# Designing a minibinder against a DUF4325 domain-containing protein

The target is a DUF4325 domain-containing protein from Hyphomicrobiales.

Target sequence: MTALSAHTGSLPKRNSAIDQVDVGRDFSKTTGGRYRKLGPFSGEQFRQEWLVPKMKSAIETGERFRVRIDTVSRSYQPSFLDEAFAGLVRDEGFSKPDVQRLLVIVSDEPRFQKYKALAESYINSVN

Starting binder: MGVYAITIKFQAPLDLEERVGKPLNLKIIEEDDEHIHYEGEIPFKGNIDYLLIIRKKDDPKKAEAIISSASEKSLNEIVELLLKMTEELN

All structures and binding outcomes here are computed rather than measured.

## The binder's N-terminus and central sheet

Candidate 1 makes two substitutions in the binder, G to M at position 2 and V to I at position 3, and predicted binding is about unchanged. Neither residue at position 2 makes steady contact with the target. The binder's loop residue V3 rests against the target's D108, P110 and Q113, whereas I3 keeps only Q113. The starting binder remains the best design so far.

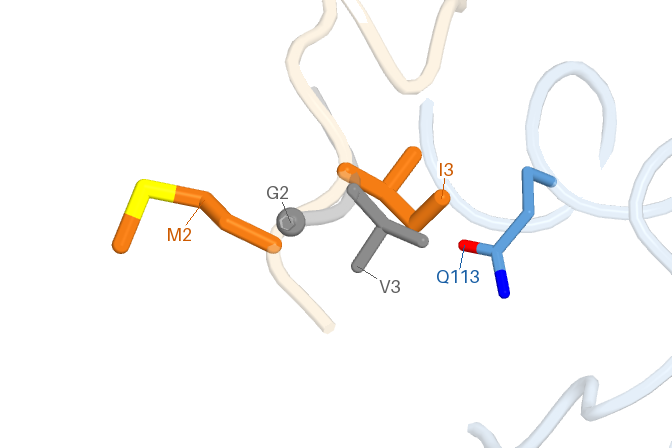
V to I at position 3 and G to M at position 2 near target Q113, old binder overlaid on the new pose, with old side chains gray, new ones orange and target residues blue. Throughout, dashed lines are the polar contacts of just the one model drawn; a bond that most other predictions lack is treated as absent in the text.

Candidate 2 combines A to L at position 5 with E to V at position 39, and is predicted to bind much more weakly. In strand 1, L5 presses on the target's Q113 and A117, which alanine only grazes. In strand 3, V39 still touches target K114 but loses glutamate's salt bridge to it and the hydrogen bond to target Y115. The pose shifts, and either substitution could be responsible.

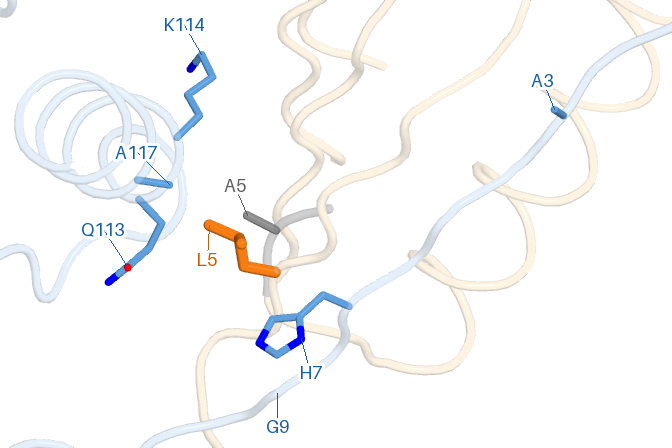
A to L at position 5, with target Q113, K114 and A117.

Candidate 3 changes only E to Q at position 39, and the predicted effect is strongly negative. The model finds no reliable placement for the binder. Glutamine has nearly the shape of glutamate but no charge, so the salt bridge to target K114 probably matters greatly. Valine cannot supply it either.

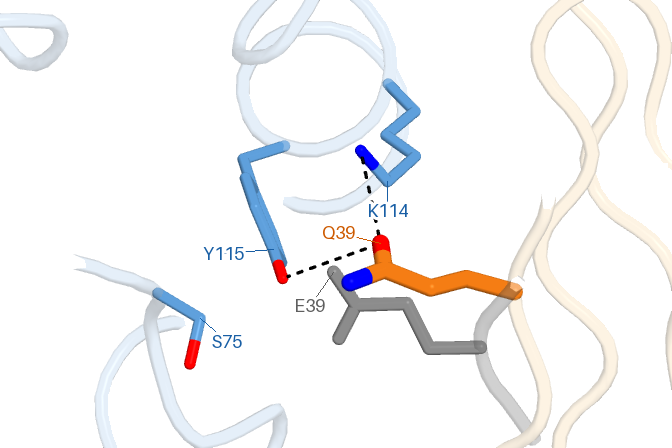
E to Q at position 39, with target S75, K114 and Y115.

Candidate 4, with Y to E at position 4 and I to K at position 54, is far less likely to bind, by the model. The original residues only brush the target, Y4 at Q113 and I54 at L118, yet the binder's placement becomes uncertain. Such slight contacts do not explain the result; new charges on strands 1 and 4 may disturb the sheet itself.

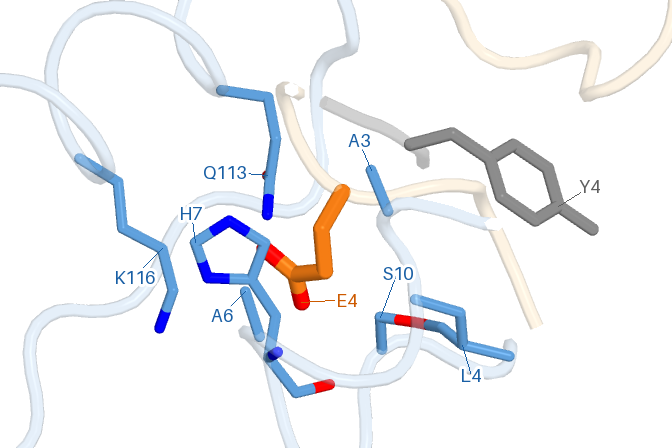
Y to E at position 4, overlaid on the earlier pose, with target H7, Q113 and K116.

## Strand 5 and the target backbone

Candidate 5 pairs M to F at position 1 with S to Y at position 68, and is expected to reduce affinity sharply. The binder's M1 hardly reaches target P12. Its S68, however, hydrogen-bonds to the backbone of target P110 and K114 and fits against Q113 and K114. No dependable pose remains. Tyrosine may be too large here, though its effect is not isolated.

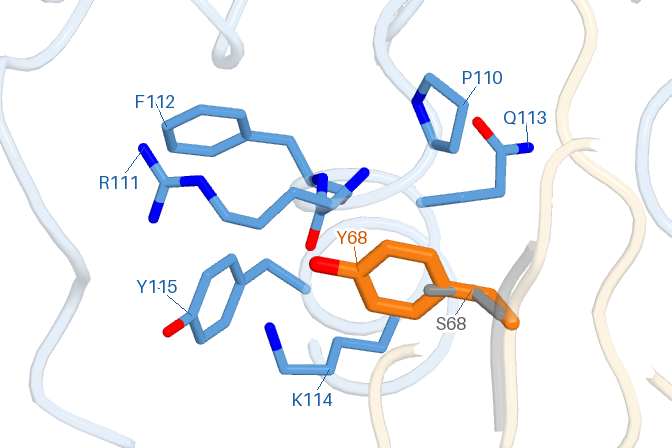
S to Y at position 68, overlaid on the earlier pose, with target P110, Q113 and K114.

In candidate 6, S to A at position 68 and E to D at position 72 are together predicted to be very harmful. Again the model cannot settle on a pose. The binder's E72, in helix 2, has no steady target contact, so suspicion falls on position 68, where alanine is small enough but lacks the hydroxyl.

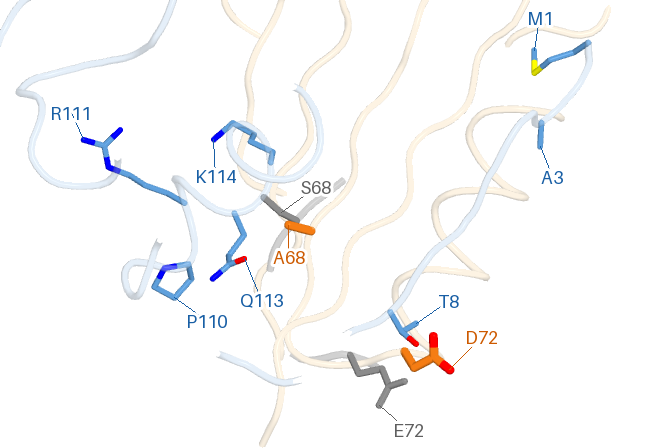
S to A at position 68 and E to D at position 72, with target P110, Q113 and K114.

Candidate 7 carries S to P at position 68 alone and is predicted to bind far more weakly, with no trustworthy pose. Proline cannot donate hydrogen bonds and tends to disrupt strands. All three replacements are consistent with a need for a small hydrogen-bond donor next to the target's backbone.

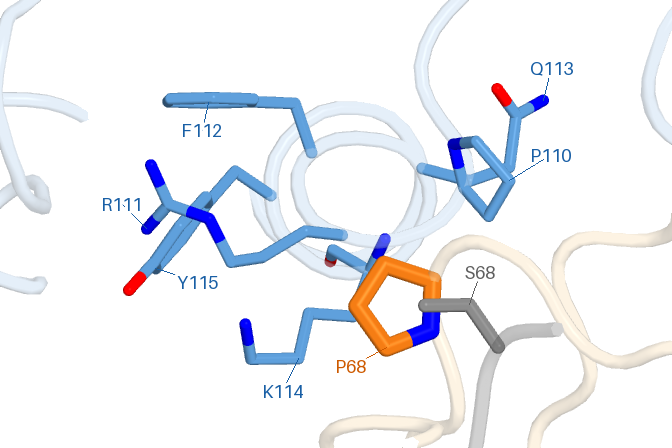
S to P at position 68, overlaid on the earlier pose, with target P110, Q113 and K114.

## The contacts around target P110

Candidate 8 introduces V to A at position 3 and D to K at position 58, and is predicted to bind more tightly. The binder's A3 keeps target D108 and Q113 but lets go of P110, and the pose shifts. Loop position 58 has no steady target contact before or after. A smaller side chain may let the binder settle differently, but the charge reversal could also contribute. Both substitutions carry forward in the new best design so far.

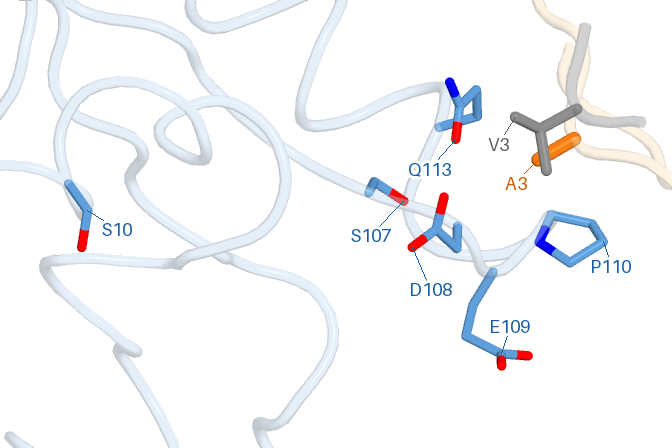
V to A at position 3, with target D108, P110 and Q113.

For candidate 9, Y to W at position 50, the predicted effect is negative. Like tyrosine, tryptophan on strand 4 lies against the target's P110, R111 and K114, and binder L52 even gains contact with target Y115. The contacts do not account for the decline; the larger ring may fit less well.

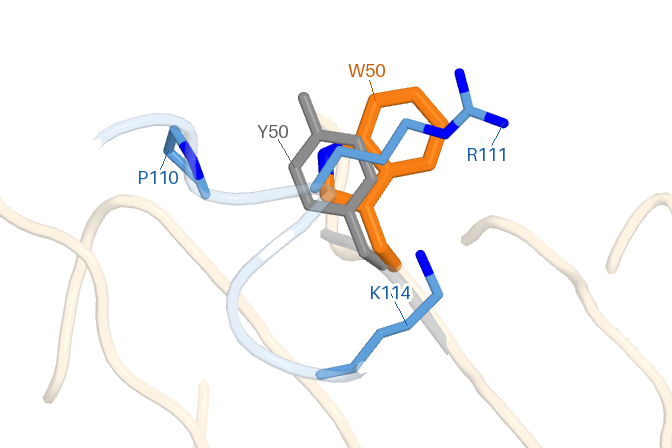
Y to W at position 50, old binder overlaid on the new pose, with target P110, R111 and K114.

## The contacts around target P78 and S79

Candidate 10 substitutes E to I at position 30 and is expected to reduce affinity greatly. The binder's E30, on strand 2, lies against target P78 and S79 and hydrogen-bonds to both the side chain and backbone of S79. Isoleucine cannot replace those bonds and makes no steady contact. Binder I29 also loses target P78, while contact with target L118 passes from binder L52 to I54.

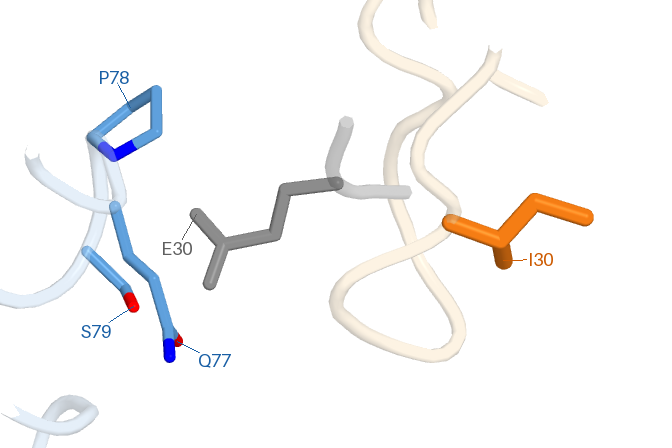
E to I at position 30, with target Q77, P78 and S79.

With E to N at position 30, candidate 11 is much less likely to bind, by the model. Asparagine is polar, yet it only skims target Q77 and loses the bonds to S79. Polarity alone seems insufficient: the site probably needs glutamate's reach, its charge, or both.

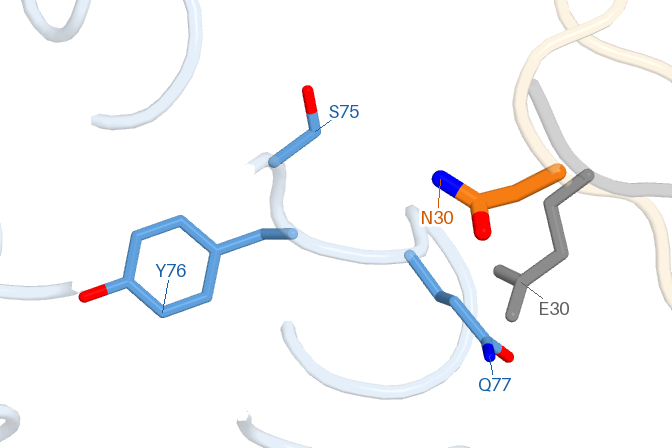
E to N at position 30, old binder overlaid on the new pose, with target S75, Y76 and Q77.

Candidate 12, H to F at position 37, is expected to enhance affinity. On strand 3, histidine contacts target P78 and hydrogen-bonds to target Y122; phenylalanine keeps only P78. Elsewhere, the backbone of binder A3 gains a hydrogen bond to target Q113, and binder L52 loses target L118. A nonpolar ring plausibly suits the proline surface well enough to outweigh the lost bond. This becomes the best design so far.

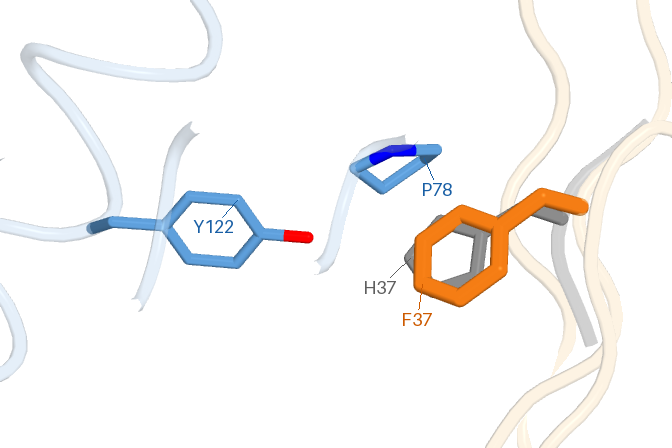
H to F at position 37, with target P78 and Y122.

## Strand 4 and the flanking contacts

In candidate 13, L to M at position 52 is predicted to be harmless, with no clear gain. Leucine on strand 4 touches target K114, while flexible methionine also reaches P78, Y115 and L118. Broader contact need not mean tighter predicted binding, and leucine stays.

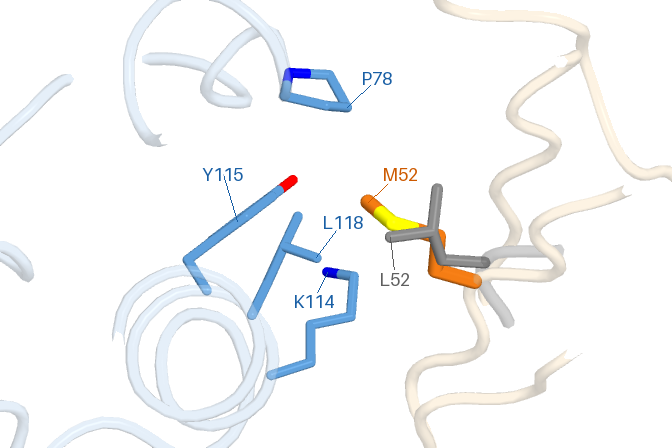
L to M at position 52, with target P78, K114, Y115 and L118.

Candidate 14 has L to D at position 52 and is predicted to bind much more weakly. Aspartate keeps the contact with target K114 and adds a salt bridge to it, while binder E39 gains one to target R111. A likely explanation is that stripping water from a charged group in these largely nonpolar surroundings costs more than the bridges return.

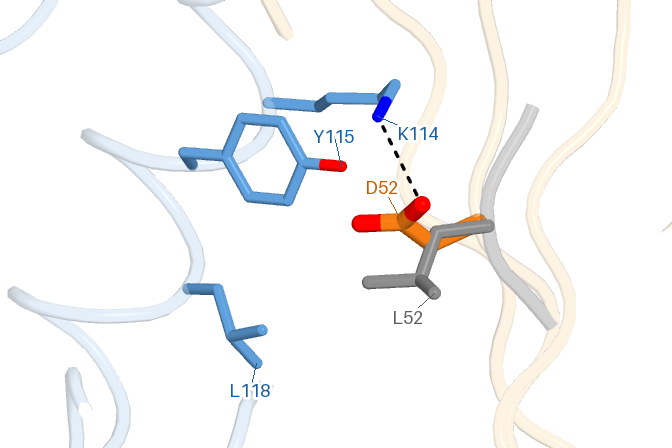
L to D at position 52, with target K114, Y115 and L118.

Candidate 15 joins A to V at position 3 with E to D at position 30, and the predicted effect is negative. Binder V3 spreads across target D108, E109, P110 and Q113 but lacks the backbone hydrogen bond to Q113. The shorter D30 keeps the hydrogen bonds to target S79 but loses its packing there and the hydrogen bond that E30 now makes to Q77. A salt bridge appears between binder D32 and target R34. The two substitutions' effects cannot be separated.

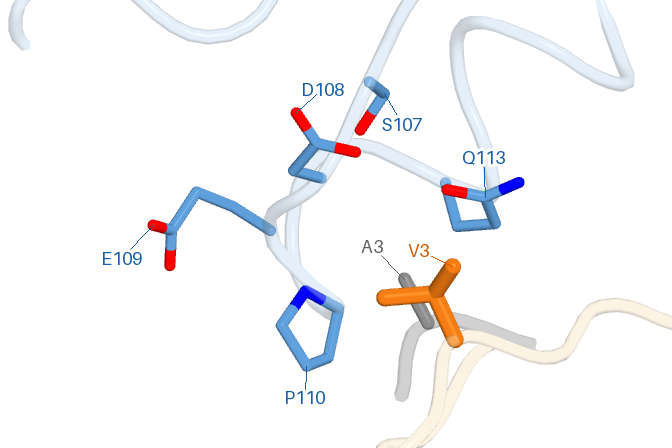
A to V at position 3, with target D108, E109, P110 and Q113.

The substitution in candidate 16, L to Q at position 52, is predicted to be severely harmful. Leucine's contact with target K114 gives way to an unresolved pose. Glutamine is uncharged and similar in size to the tolerated methionine, which suggests that this position disfavors polarity in general.

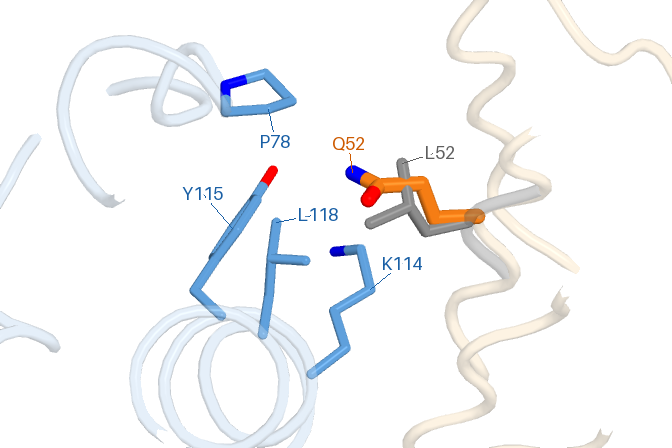
L to Q at position 52, overlaid on the earlier pose, with target P78, K114, Y115 and L118.

Candidate 17, Y to F at position 50, is far less likely to bind, by the model. The binder adopts a different pose, in which F50 loses target P110 and R111 and scarcely meets K114. Only a hydroxyl is removed, and it has no identified hydrogen bond to the target, so the cause is unclear. Given the tryptophan result, both tyrosine's shape and its polar tip may matter.

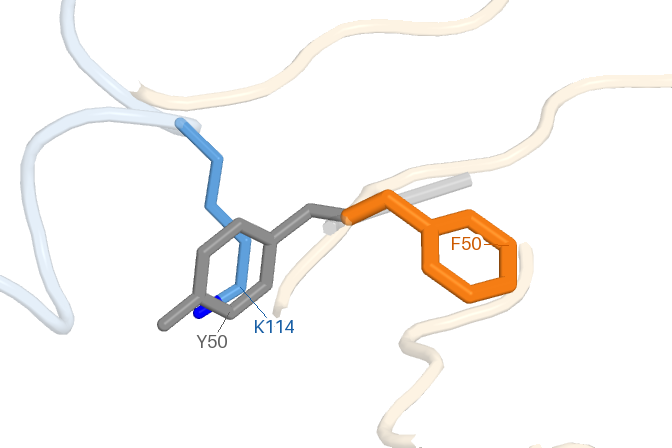
Y to F at position 50, old binder overlaid on the new pose, with target K114.

## What the target wants from a binder

The best design overall is candidate 12, carrying V to A at position 3, H to F at position 37 and D to K at position 58. It is predicted to bind much more tightly than the starting binder, with a confidently modelled interface.

Final binder: MGAYAITIKFQAPLDLEERVGKPLNLKIIEEDDEHIFYEGEIPFKGNIDYLLIIRKKKDPKKAEAIISSASEKSLNEIVELLLKMTEELN

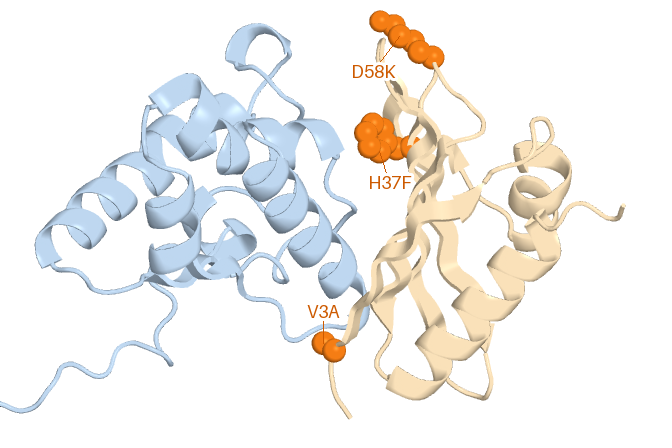
The final complex, with the target pale blue, the binder pale orange and side chains that differ from the start as orange spheres.

The predictions favor a binder that surrounds target K114 and also holds the Q77 to S79 stretch. The binder's polar anchors are a negatively charged E39 for target K114 and Y115, a small hydroxyl-bearing S68 for the backbone of target P110 and K114, and a long, acidic E30 for target Q77 and S79.

Around these anchors, the predictions favor tyrosine at binder position 50, a nonpolar ring at 37 against target P78, and leucine or methionine at 52. Alanine at 3 appears suitable, although it is never tested apart from another substitution. Binder A5, I29, I66 and A70 supply further packing.

The changes to avoid, by the model, are neutralizing E30 or E39, replacing S68, exchanging Y50 for another aromatic residue, and making position 52 polar or charged, even when that adds a salt bridge.